# Mutating a minibinder against a cyanobacterial FAS1 domain

The binder covered a surface of short helices and neighboring loops on a FAS1 domain-containing protein from Cyanophyceae. Exposed leucine, methionine, proline and phenylalanine side chains lay there among polar residues and free backbone groups.

Target sequence: MATIVDIAVNTPGFSTLVTAVKVANLVEALQSPGPFTVFAPNDDAFAKLPDGTITSLVQNPPQLGRILKYHVVAGAYKAADLKRMGTVTSLEGSTIPIHGDNPLEVKNATVLAADIEAENGIIHVIDTVILMGLDPAHSFQDTNIPYKV

The starting design, a 90-residue helical minibinder: NRLNRYYEIANQFPDAVERGDPELAYRLAEEGVRLYEEEPPEEDEEDRRQIERLVRMLKEAARAYEELKKKGASDKEIGNALFQIRLKAQ

Computed backbone of the complex, before any changes:
Amino acid sequence: MATIVDIAVNTPGFSTLVTAVKVANLVEALQSPGPFTVFAPNDDAFAKLPDGTITSLVQNPPQLGRILKYHVVAGAYKAADLKRMGTVTSLEGSTIPIHGDNPLEVKNATVLAADIEAENGIIHVIDTVILMGLDPAHSFQDTNIPYKV
Amino acid sequence: NRLNRYYEIANQFPDAVERGDPELAYRLAEEGVRLYEEEPPEEDEEDRRQIERLVRMLKEAARAYEELKKKGASDKEIGNALFQIRLKAQ
């Protein structure tokens, strides 16, 4: 019985991601049946962030949660599916462009290991934390999933 | 077509910062500020407010680039500063 969260907790190299998910109160959501596709930055990916960034995000759980939700897509998509789709929409609501072929790129991140199957979805390990754009069409309206195509 | 250019900059600027190209990020920031100063947008209030937030962030980024460049900061130091500015705008 290995959910996405179970795999992250029990796999070396995902300690920062696990801590971030706990701080943002997303553990229970990611334990639900989904299915989900998660683009999981490993610890080296988080280490590329400028000094102090992780500390600042931990002190702002709503912002951290939005960023983590950008790494999550509803549905189970293997790398081949993602390549065919060209873009996907995250739980945060912003789109994620998919590029490249061997290696596949998810926005500006390279997929290091694809198609890790979990009970409730699929994990793709990425080498960089991805961030949503600053699209002016996103308003201050209280919508967690703005409509975008 | 001016609204479309703001949308393009809103996506290209953070990409330039994330890829470690602070000079491109600076050029994009200058363009967004210039666009706004030459002719502020006439869109509805929601779009106008979001463009003003974007331009405010771009102004901060351009100033930081110029000040750090003047002080002889490395591209890495400038890139880190721009990253923090763009992250704050999330």
């Amino acid at each position: 019985m290995a959910t996405i969260v179970d795999i992250a907790v029990n796999t070396p190299g995902f300690s920062t991601l696990v801590t971030a998910v706990k701080v943002a109160n997303l553990v229970e959501a990611l334990q639900s049946p989904g299915p989900f596709t998660v683009f999981a930055p490993n610890d080296d990916a988080f280490a590329k962030l400028p000094d102090g960034t992780i500390t600042s995000l931990v002190q702002n759980p709503p912002q951290l949660g939005r960023i983590l939700k950008y790494h999550v897509v509803a549905g189970a998509y293997k790398a081949a599916d993602l390549k065919r789709m060209g873009t996907v929409t995250s739980l945060e609501g912003s789109t994620i462009p998919i590029h490249g072929d061997n290696p596949l790129e998810v926005k500006n991140a390279t997929v290091l290991a694809a198609d890790i199957e979990a009970e409730n979805g699929i994990i793709h390990v990425i080498d960089t934390v991805i961030l949503m754009g600053l699209d002016p069409a996103h308003s201050f309206q209280d919508t967690n999933i703005p409509y975008k195509v | 077509n001016r609204l479309n250019r703001y949308y393009e900059i809103a996506n290209q600027f953070p990409d330039a910062v994330e890829r470690g190209d602070p000079e491109l990020a600076y050029r994009l920031a200058e363009e967004g500020v210039r666009l706004y100063e030459e002719e502020p947008p006439e869109e509805d209030e929601e779009d106008r407010r979001q463009i003003e937030r974007l331009v405010r962030m771009l102004k901060e980024a351009a100033r930081a680039y110029e000040e750090l460049k003047k002080k002889g900061a490395s591209d890495k130091e400038i890139g880190n500063a721009l990253f923090q500015i763009r992250l704050k705008a999330q």

The binder's first helix lay against the target loop from Leu131 to Pro136, and its third reached target Ser139 and Phe140. Its fourth helix and C-terminus ran past target Pro50 and Thr53 to Arg66 and Met132. All complexes were predicted, and all effects on binding were computed from those models rather than measured. Each trial was compared with the working design, the best one up to that point.

## Trial 1: Q84N and R86L

Together, Q84N and R86L ranked far worse than the start. In the binder's fourth helix, Gln84 had hydrogen-bonded to target Thr53, while Arg86 had rested on target Leu131 and bonded to the Met132 backbone. Asparagine has less reach and leucine's side chain cannot hydrogen-bond, but the variant had no reliable model, and the mutations' effects could not be separated.

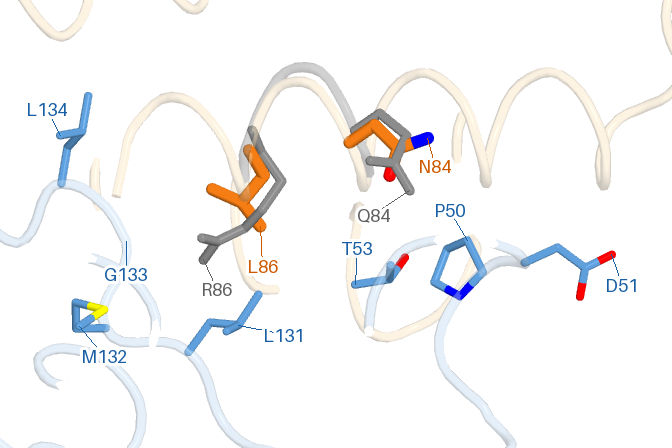
Q84N and R86L near target Thr53, Leu131 and Met132, with old side chains gray, new ones orange and target residues blue. The close-ups each come from a single predicted structure, whose polar contacts are dashed; some don't hold up in repeat predictions, and the text doesn't count them.

## Trial 2: R86I

R86I lowered predicted affinity. It removed a positive charge close to target Lys107, which might have relieved repulsion, but it also removed the group that bonded to the target's Met132 backbone. That bond may have mattered more, although the new complex was too uncertain to tell.

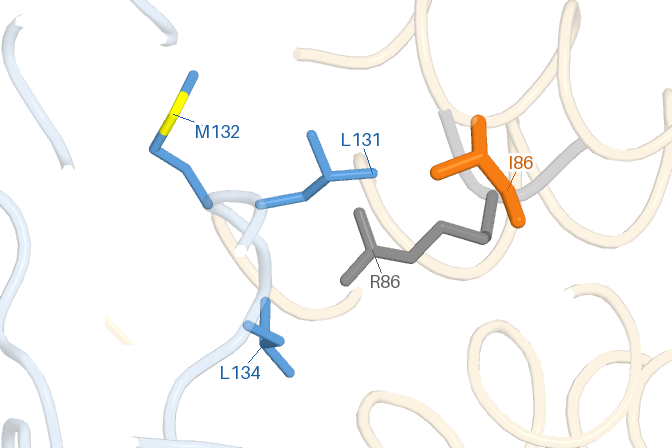
R86I beside target Leu131, Met132 and Leu134.

## Trial 3: M57D

The calculation disfavored M57D. Met57, in the binder's third helix, had only grazed target Leu134. No dependable placement emerged, but a charged aspartate would plausibly be costly to strip of water beside a leucine.

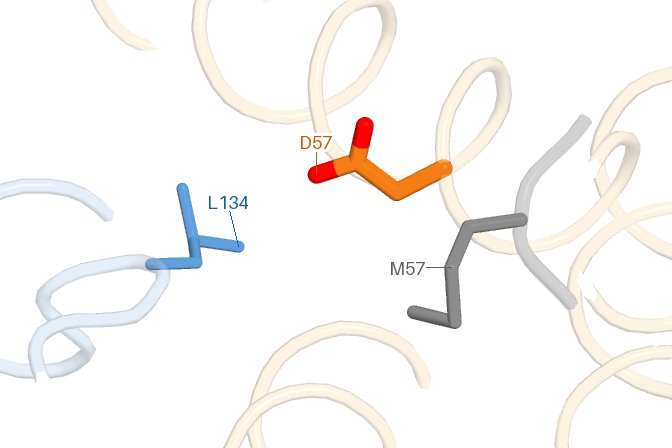
M57D next to target Leu134.

## Trial 4: E46Q

E46Q left the ranking essentially unchanged and was not kept. Neither glutamate nor glutamine at this third-helix position touched the target consistently, which probably explained the indifference to charge.

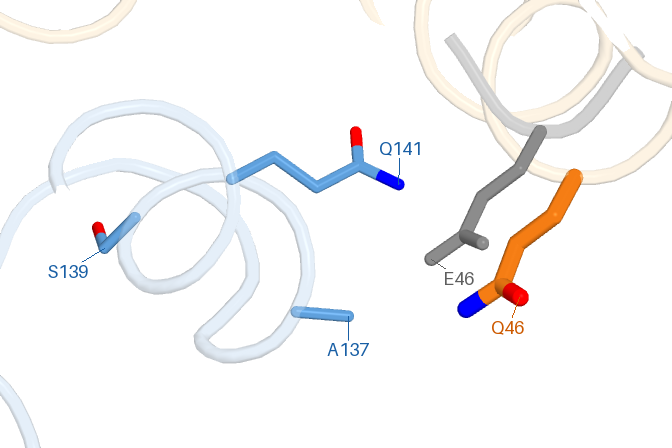
E46Q with target Ala137, Ser139 and Gln141.

## Trial 5: Q50I and F83N

Q50I with F83N was predicted to weaken binding greatly. Binder Gln50, in the third helix, had lain against target Pro136 and Ser139, and binder Phe83, in the fourth, against target Pro50, Thr53 and Leu131. Trading a broad aromatic ring for a small amide probably sacrificed nonpolar contact, but the binder could not be placed reliably, and Q50I may have contributed.

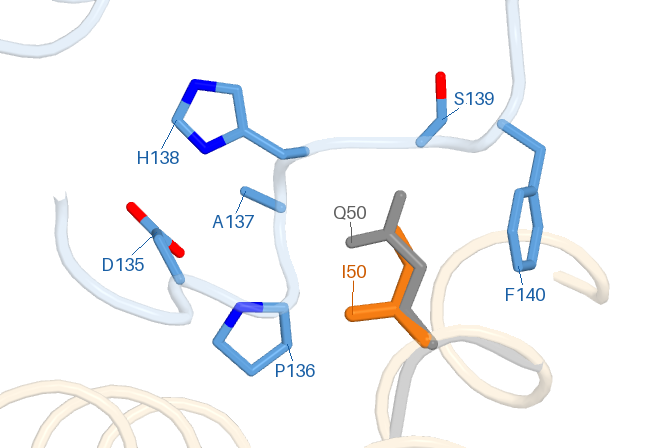
Q50I laid onto the earlier design's pose, near target Pro136, Ser139 and Phe140.

## Trial 6: E18F

E18F ranked worse. Glu18, in the binder's first helix, had touched target Leu131. A phenyl ring might suit that leucine, but it would offer little to the target's nearby Lys107 and Asn108. Without a trustworthy model, the cause remained open.

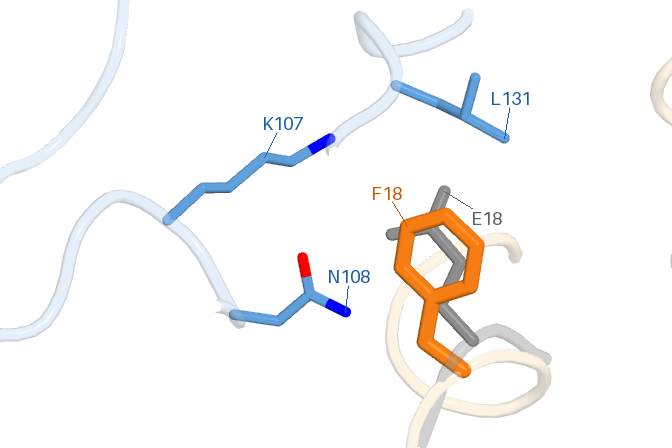
E18F overlaid on the earlier design's pose, with target Lys107, Asn108 and Leu131.

## Trial 7: A10V and Q90R

Predicted affinity fell sharply with A10V and Q90R. Ala10, in the binder's first helix, had sat against target Leu134, their backbones hydrogen-bonded. The binder's terminal Gln90 had bonded to target Arg66 and Met132. Valine might have crowded the close approach, and arginine might have repelled target Arg66, but no clear binding mode emerged to support either idea.

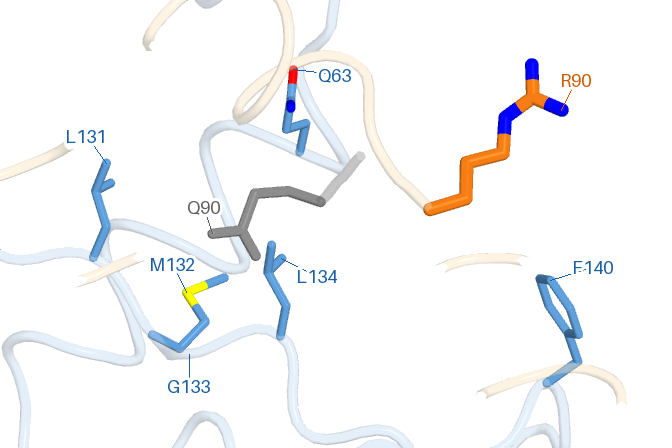
Q90R placed on the earlier design's pose, among target Gln63, Leu131 and Met132.

## Trial 8: Q90I

Q90I ranked far better and became the working design. Binder Ile90 kept the bond from its backbone to target Arg66 and nestled against target Ile67 and Leu131 as well as Met132. Glutamine's hydrogen bond to the Met132 backbone disappeared. Elsewhere, binder Met57 settled onto target Leu134, while binder Ala10 lost its backbone bond to that residue. Covering the hydrophobic patch apparently outweighed the lost hydrogen bonds.

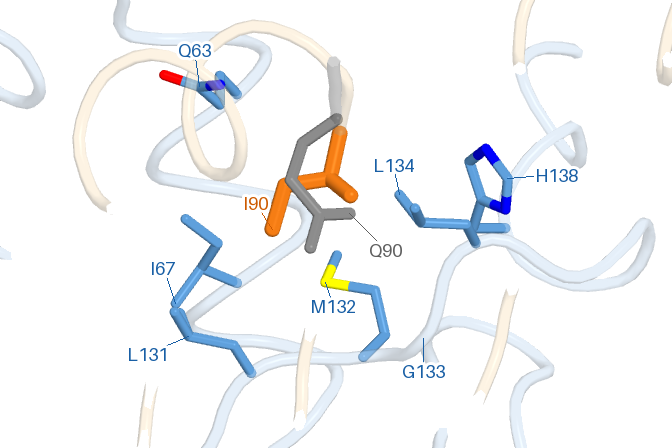
Q90I among target Gln63, Ile67, Leu131 and Met132.

## Trial 9: R86M and I90E

The pair R86M and I90E was strongly disfavored by the calculation. Methionine could not reproduce binder Arg86's bond to the target's Met132 backbone, and glutamate would bring a charge to the nonpolar patch that binder Ile90 had covered. Either could have hurt, and the resulting complex was too uncertain to inspect.

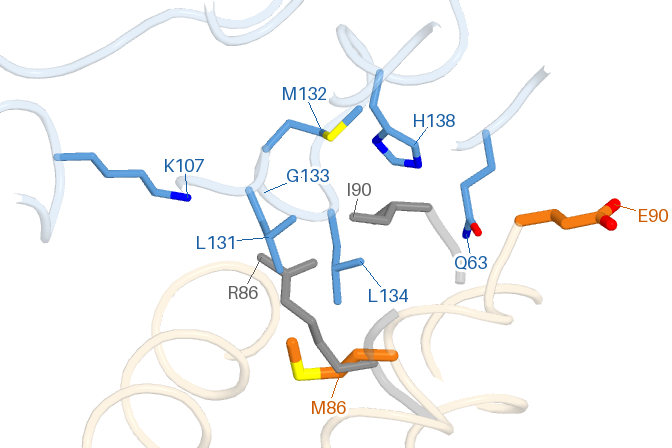
R86M and I90E laid onto the earlier design's pose, near target Lys107, Leu131 and Met132.

## Trial 10: R86L

On its own, R86L gave much lower predicted affinity. The binder shifted, and its Leu86 and Ile90 both came against target Leu134. Arginine's contact with target Leu131 and its bond to the Met132 backbone were gone. As with isoleucine earlier, a nonpolar side chain seemed unable to replace arginine's combination of reach and hydrogen bonding.

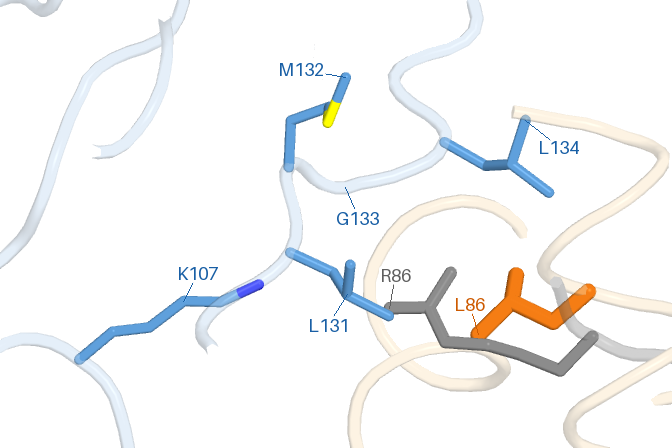
R86L with target Lys107, Leu131, Met132 and Leu134.

## Trial 11: N11A and L87W

N11A with L87W ranked far worse. Asn11, in the binder's first helix, had merely brushed target Asp135. Leu87, in its fourth, had fitted against target Leu57 and Leu131, with a backbone bond to target Gln63. Tryptophan may have been too bulky there, but no convincing complex was predicted, and a cost from N11A could not be excluded.

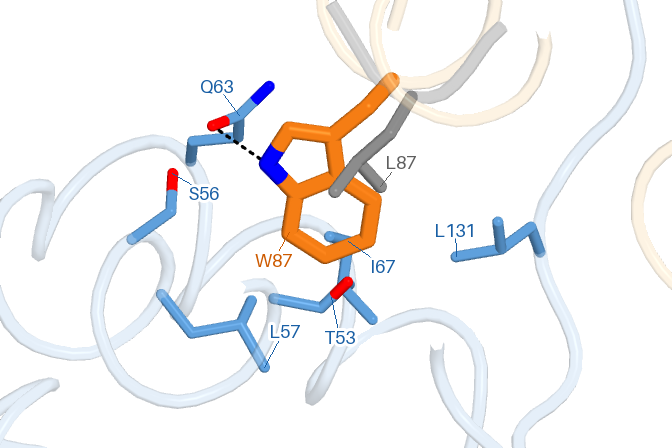
L87W among target Leu57, Gln63, Ile67 and Leu131.

## Trial 12: Q84N

Q84N alone was predicted to weaken binding. Binder Gln84 had hydrogen-bonded to target Thr53, whereas Asn84 hardly reached it. The same amide, on a side chain one carbon shorter, apparently fell short of a bond that was useful in this design.

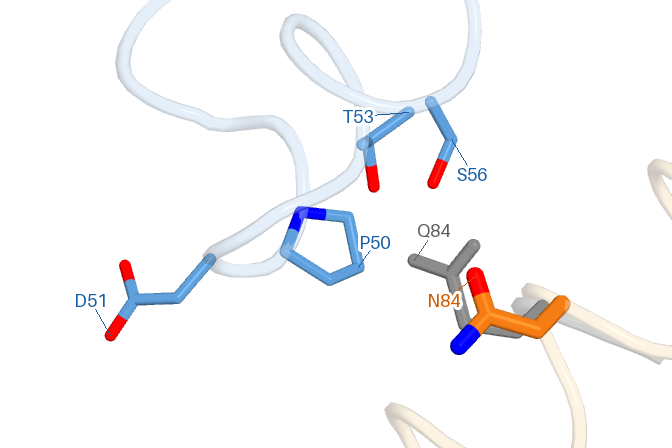
Q84N near target Pro50, Thr53 and Ser56.

## Trial 13: E18N and L87M

The calculation disfavored E18N combined with L87M. The binder sat differently, with its Asn18 touching target Leu131 and bonding to the Val129 backbone. Binder Met87 kept the backbone bond to target Gln63 but lay against Gln63 and Ile67 in place of Leu57 and Leu131. The new contacts seemingly did not make up for the old fit, though neither mutation was tested alone.

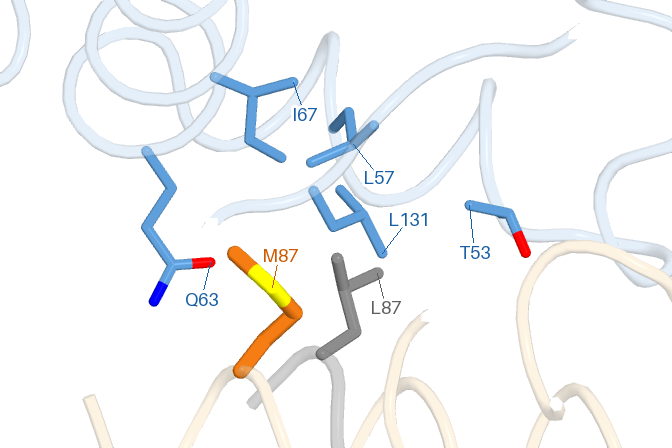
L87M with target Leu57, Gln63, Ile67 and Leu131.

## Trial 14: Q84Y and I90Q

With Q84Y and I90Q, predicted affinity was far lower. Restoring glutamine undid the mutation that had covered target Ile67 and Leu131, which probably accounted for much of the loss. Tyrosine may also have disrupted the bond to target Thr53, but the binder's placement was too doubtful to say.

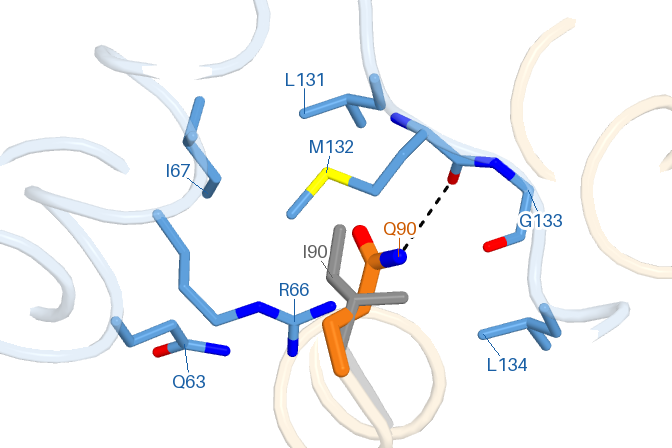
I90Q near target Arg66, Ile67, Leu131 and Met132.

## Trial 15: P14M and G79Y

P14M with G79Y was favored by the calculation, and both joined Q90I in the working design. Met14, in the binder's first helix, lay on target Leu134 as proline had. Tyr79, in its fourth, grazed target Pro50, where glycine had made no lasting contact.

The binder also shifted. Its Tyr7 gained contact with target Leu134 and Asp135, and its Asn11 bonded to the Leu134 backbone, while binder Met57 left target Leu134 and binder Phe83 left target Thr53. Proline and glycine both tend to destabilize helices, so either replacement could have helped by changing the helix itself.

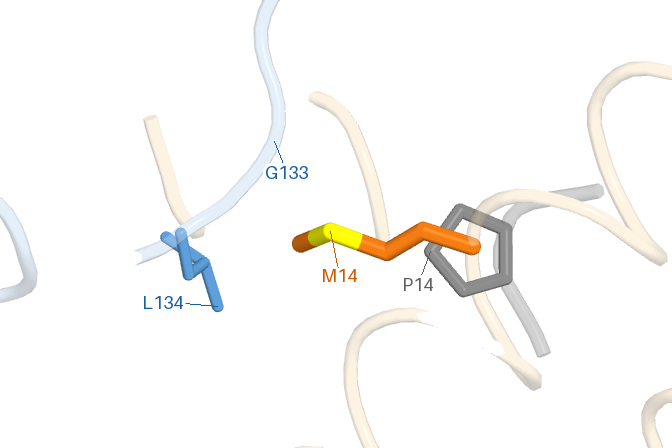
P14M beside target Gly133 and Leu134.

## Trial 16: R53M

R53M made no appreciable difference to predicted affinity and was set aside. Arg53, in the binder's third helix, had lain against target Phe140 and Tyr147 and bonded to Thr143 and the Phe140 backbone. Methionine retained only the packing against Phe140, while binder Lys88 picked up target Tyr147. The hydrogen bonds were perhaps worth little, or the new contact compensated.

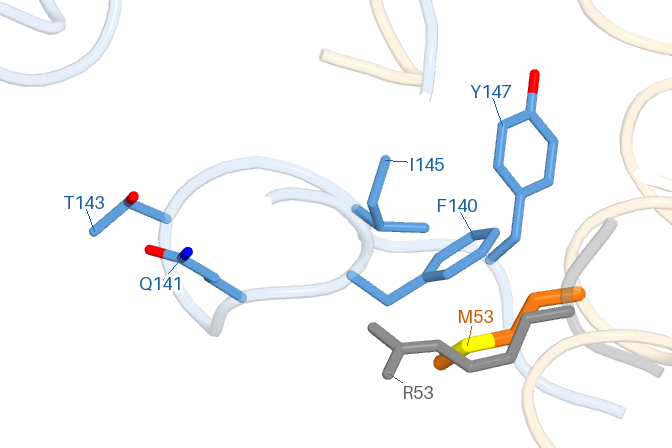
R53M with target Phe140, Thr143 and Tyr147.

## Trial 17: A89E

A89E ranked worse. Ala89, at the end of the binder's fourth helix, had rested on target Phe140, whereas glutamate only skimmed target Arg66, Leu134 and Phe140. A small methyl group probably suited the aromatic ring better than a carboxylate did. A new contact between binder Met14 and target Gly133 did not appear to offset this.

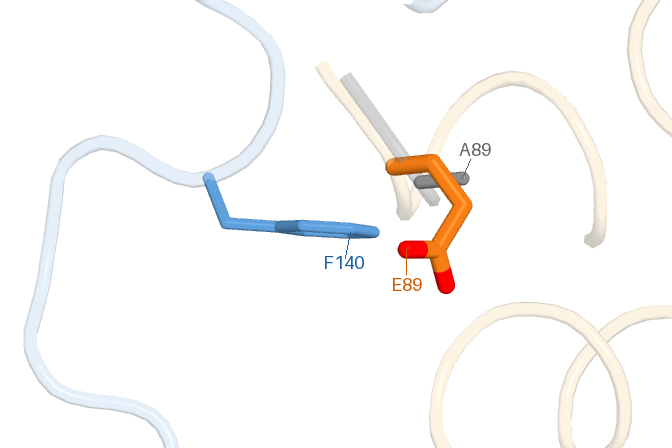
A89E next to target Phe140.

## Trial 18: L35R and Q84N

L35R with Q84N ranked about level with the working design, and neither was kept. Binder position 35, in the second helix, had no regular target contact before or after. Binder Asn84 again lost the bond to target Thr53, this time without an evident penalty. The contacts did not explain the difference from trial 12; either L35R or the changed working design could have been responsible.

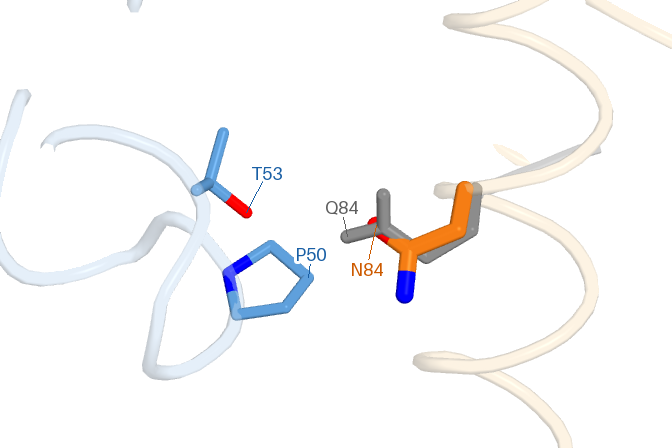
Q84N beside target Pro50 and Thr53.

## The resulting design

The best design overall carried P14M, G79Y and Q90I. It ranked far better than the start, and its interface was predicted with confidence.

Final sequence: NRLNRYYEIANQFMDAVERGDPELAYRLAEEGVRLYEEEPPEEDEEDRRQIERLVRMLKEAARAYEELKKKGASDKEIYNALFQIRLKAI

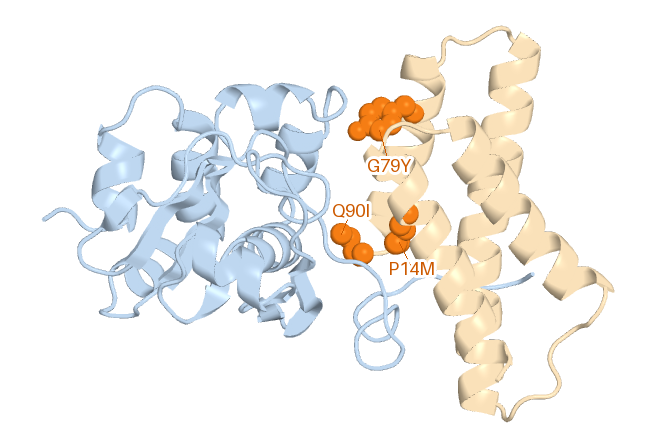
The whole final complex, with the target pale blue, the binder pale orange and the side chains from P14M, G79Y and Q90I as orange spheres.

## What this target wants from a binder

The predictions favored nonpolar coverage around target Leu131, supplied by the binder's fourth helix and C-terminus. The clearest gain came from isoleucine at binder position 90, against target Ile67, Leu131 and Met132. Binder Phe83 and Leu87 extended the coverage toward target Pro50 and Leu57. An aromatic ring and a medium-sized aliphatic side chain appeared to suit those positions, although they were changed only in paired mutations.

Among polar residues, the calculation preferred arginine at binder position 86, bonded to the target's Met132 backbone, despite the like charge of target Lys107. Glutamine at binder position 84, long enough to reach target Thr53, was the safer choice, though its advantage was not seen in every setting. Binder Tyr7, Asn11 and Met14 gathered around target Leu134, with Met14 and Tyr79 supported only as a pair.

The predictions argued against acidic side chains facing nonpolar surface, as at binder positions 57 and 89, against nonpolar replacements for binder Arg86, and against phenylalanine at binder position 18, whose glutamate formed a salt bridge with target Lys107 in the final model. They tolerated the loss of charge at binder positions 46 and 53.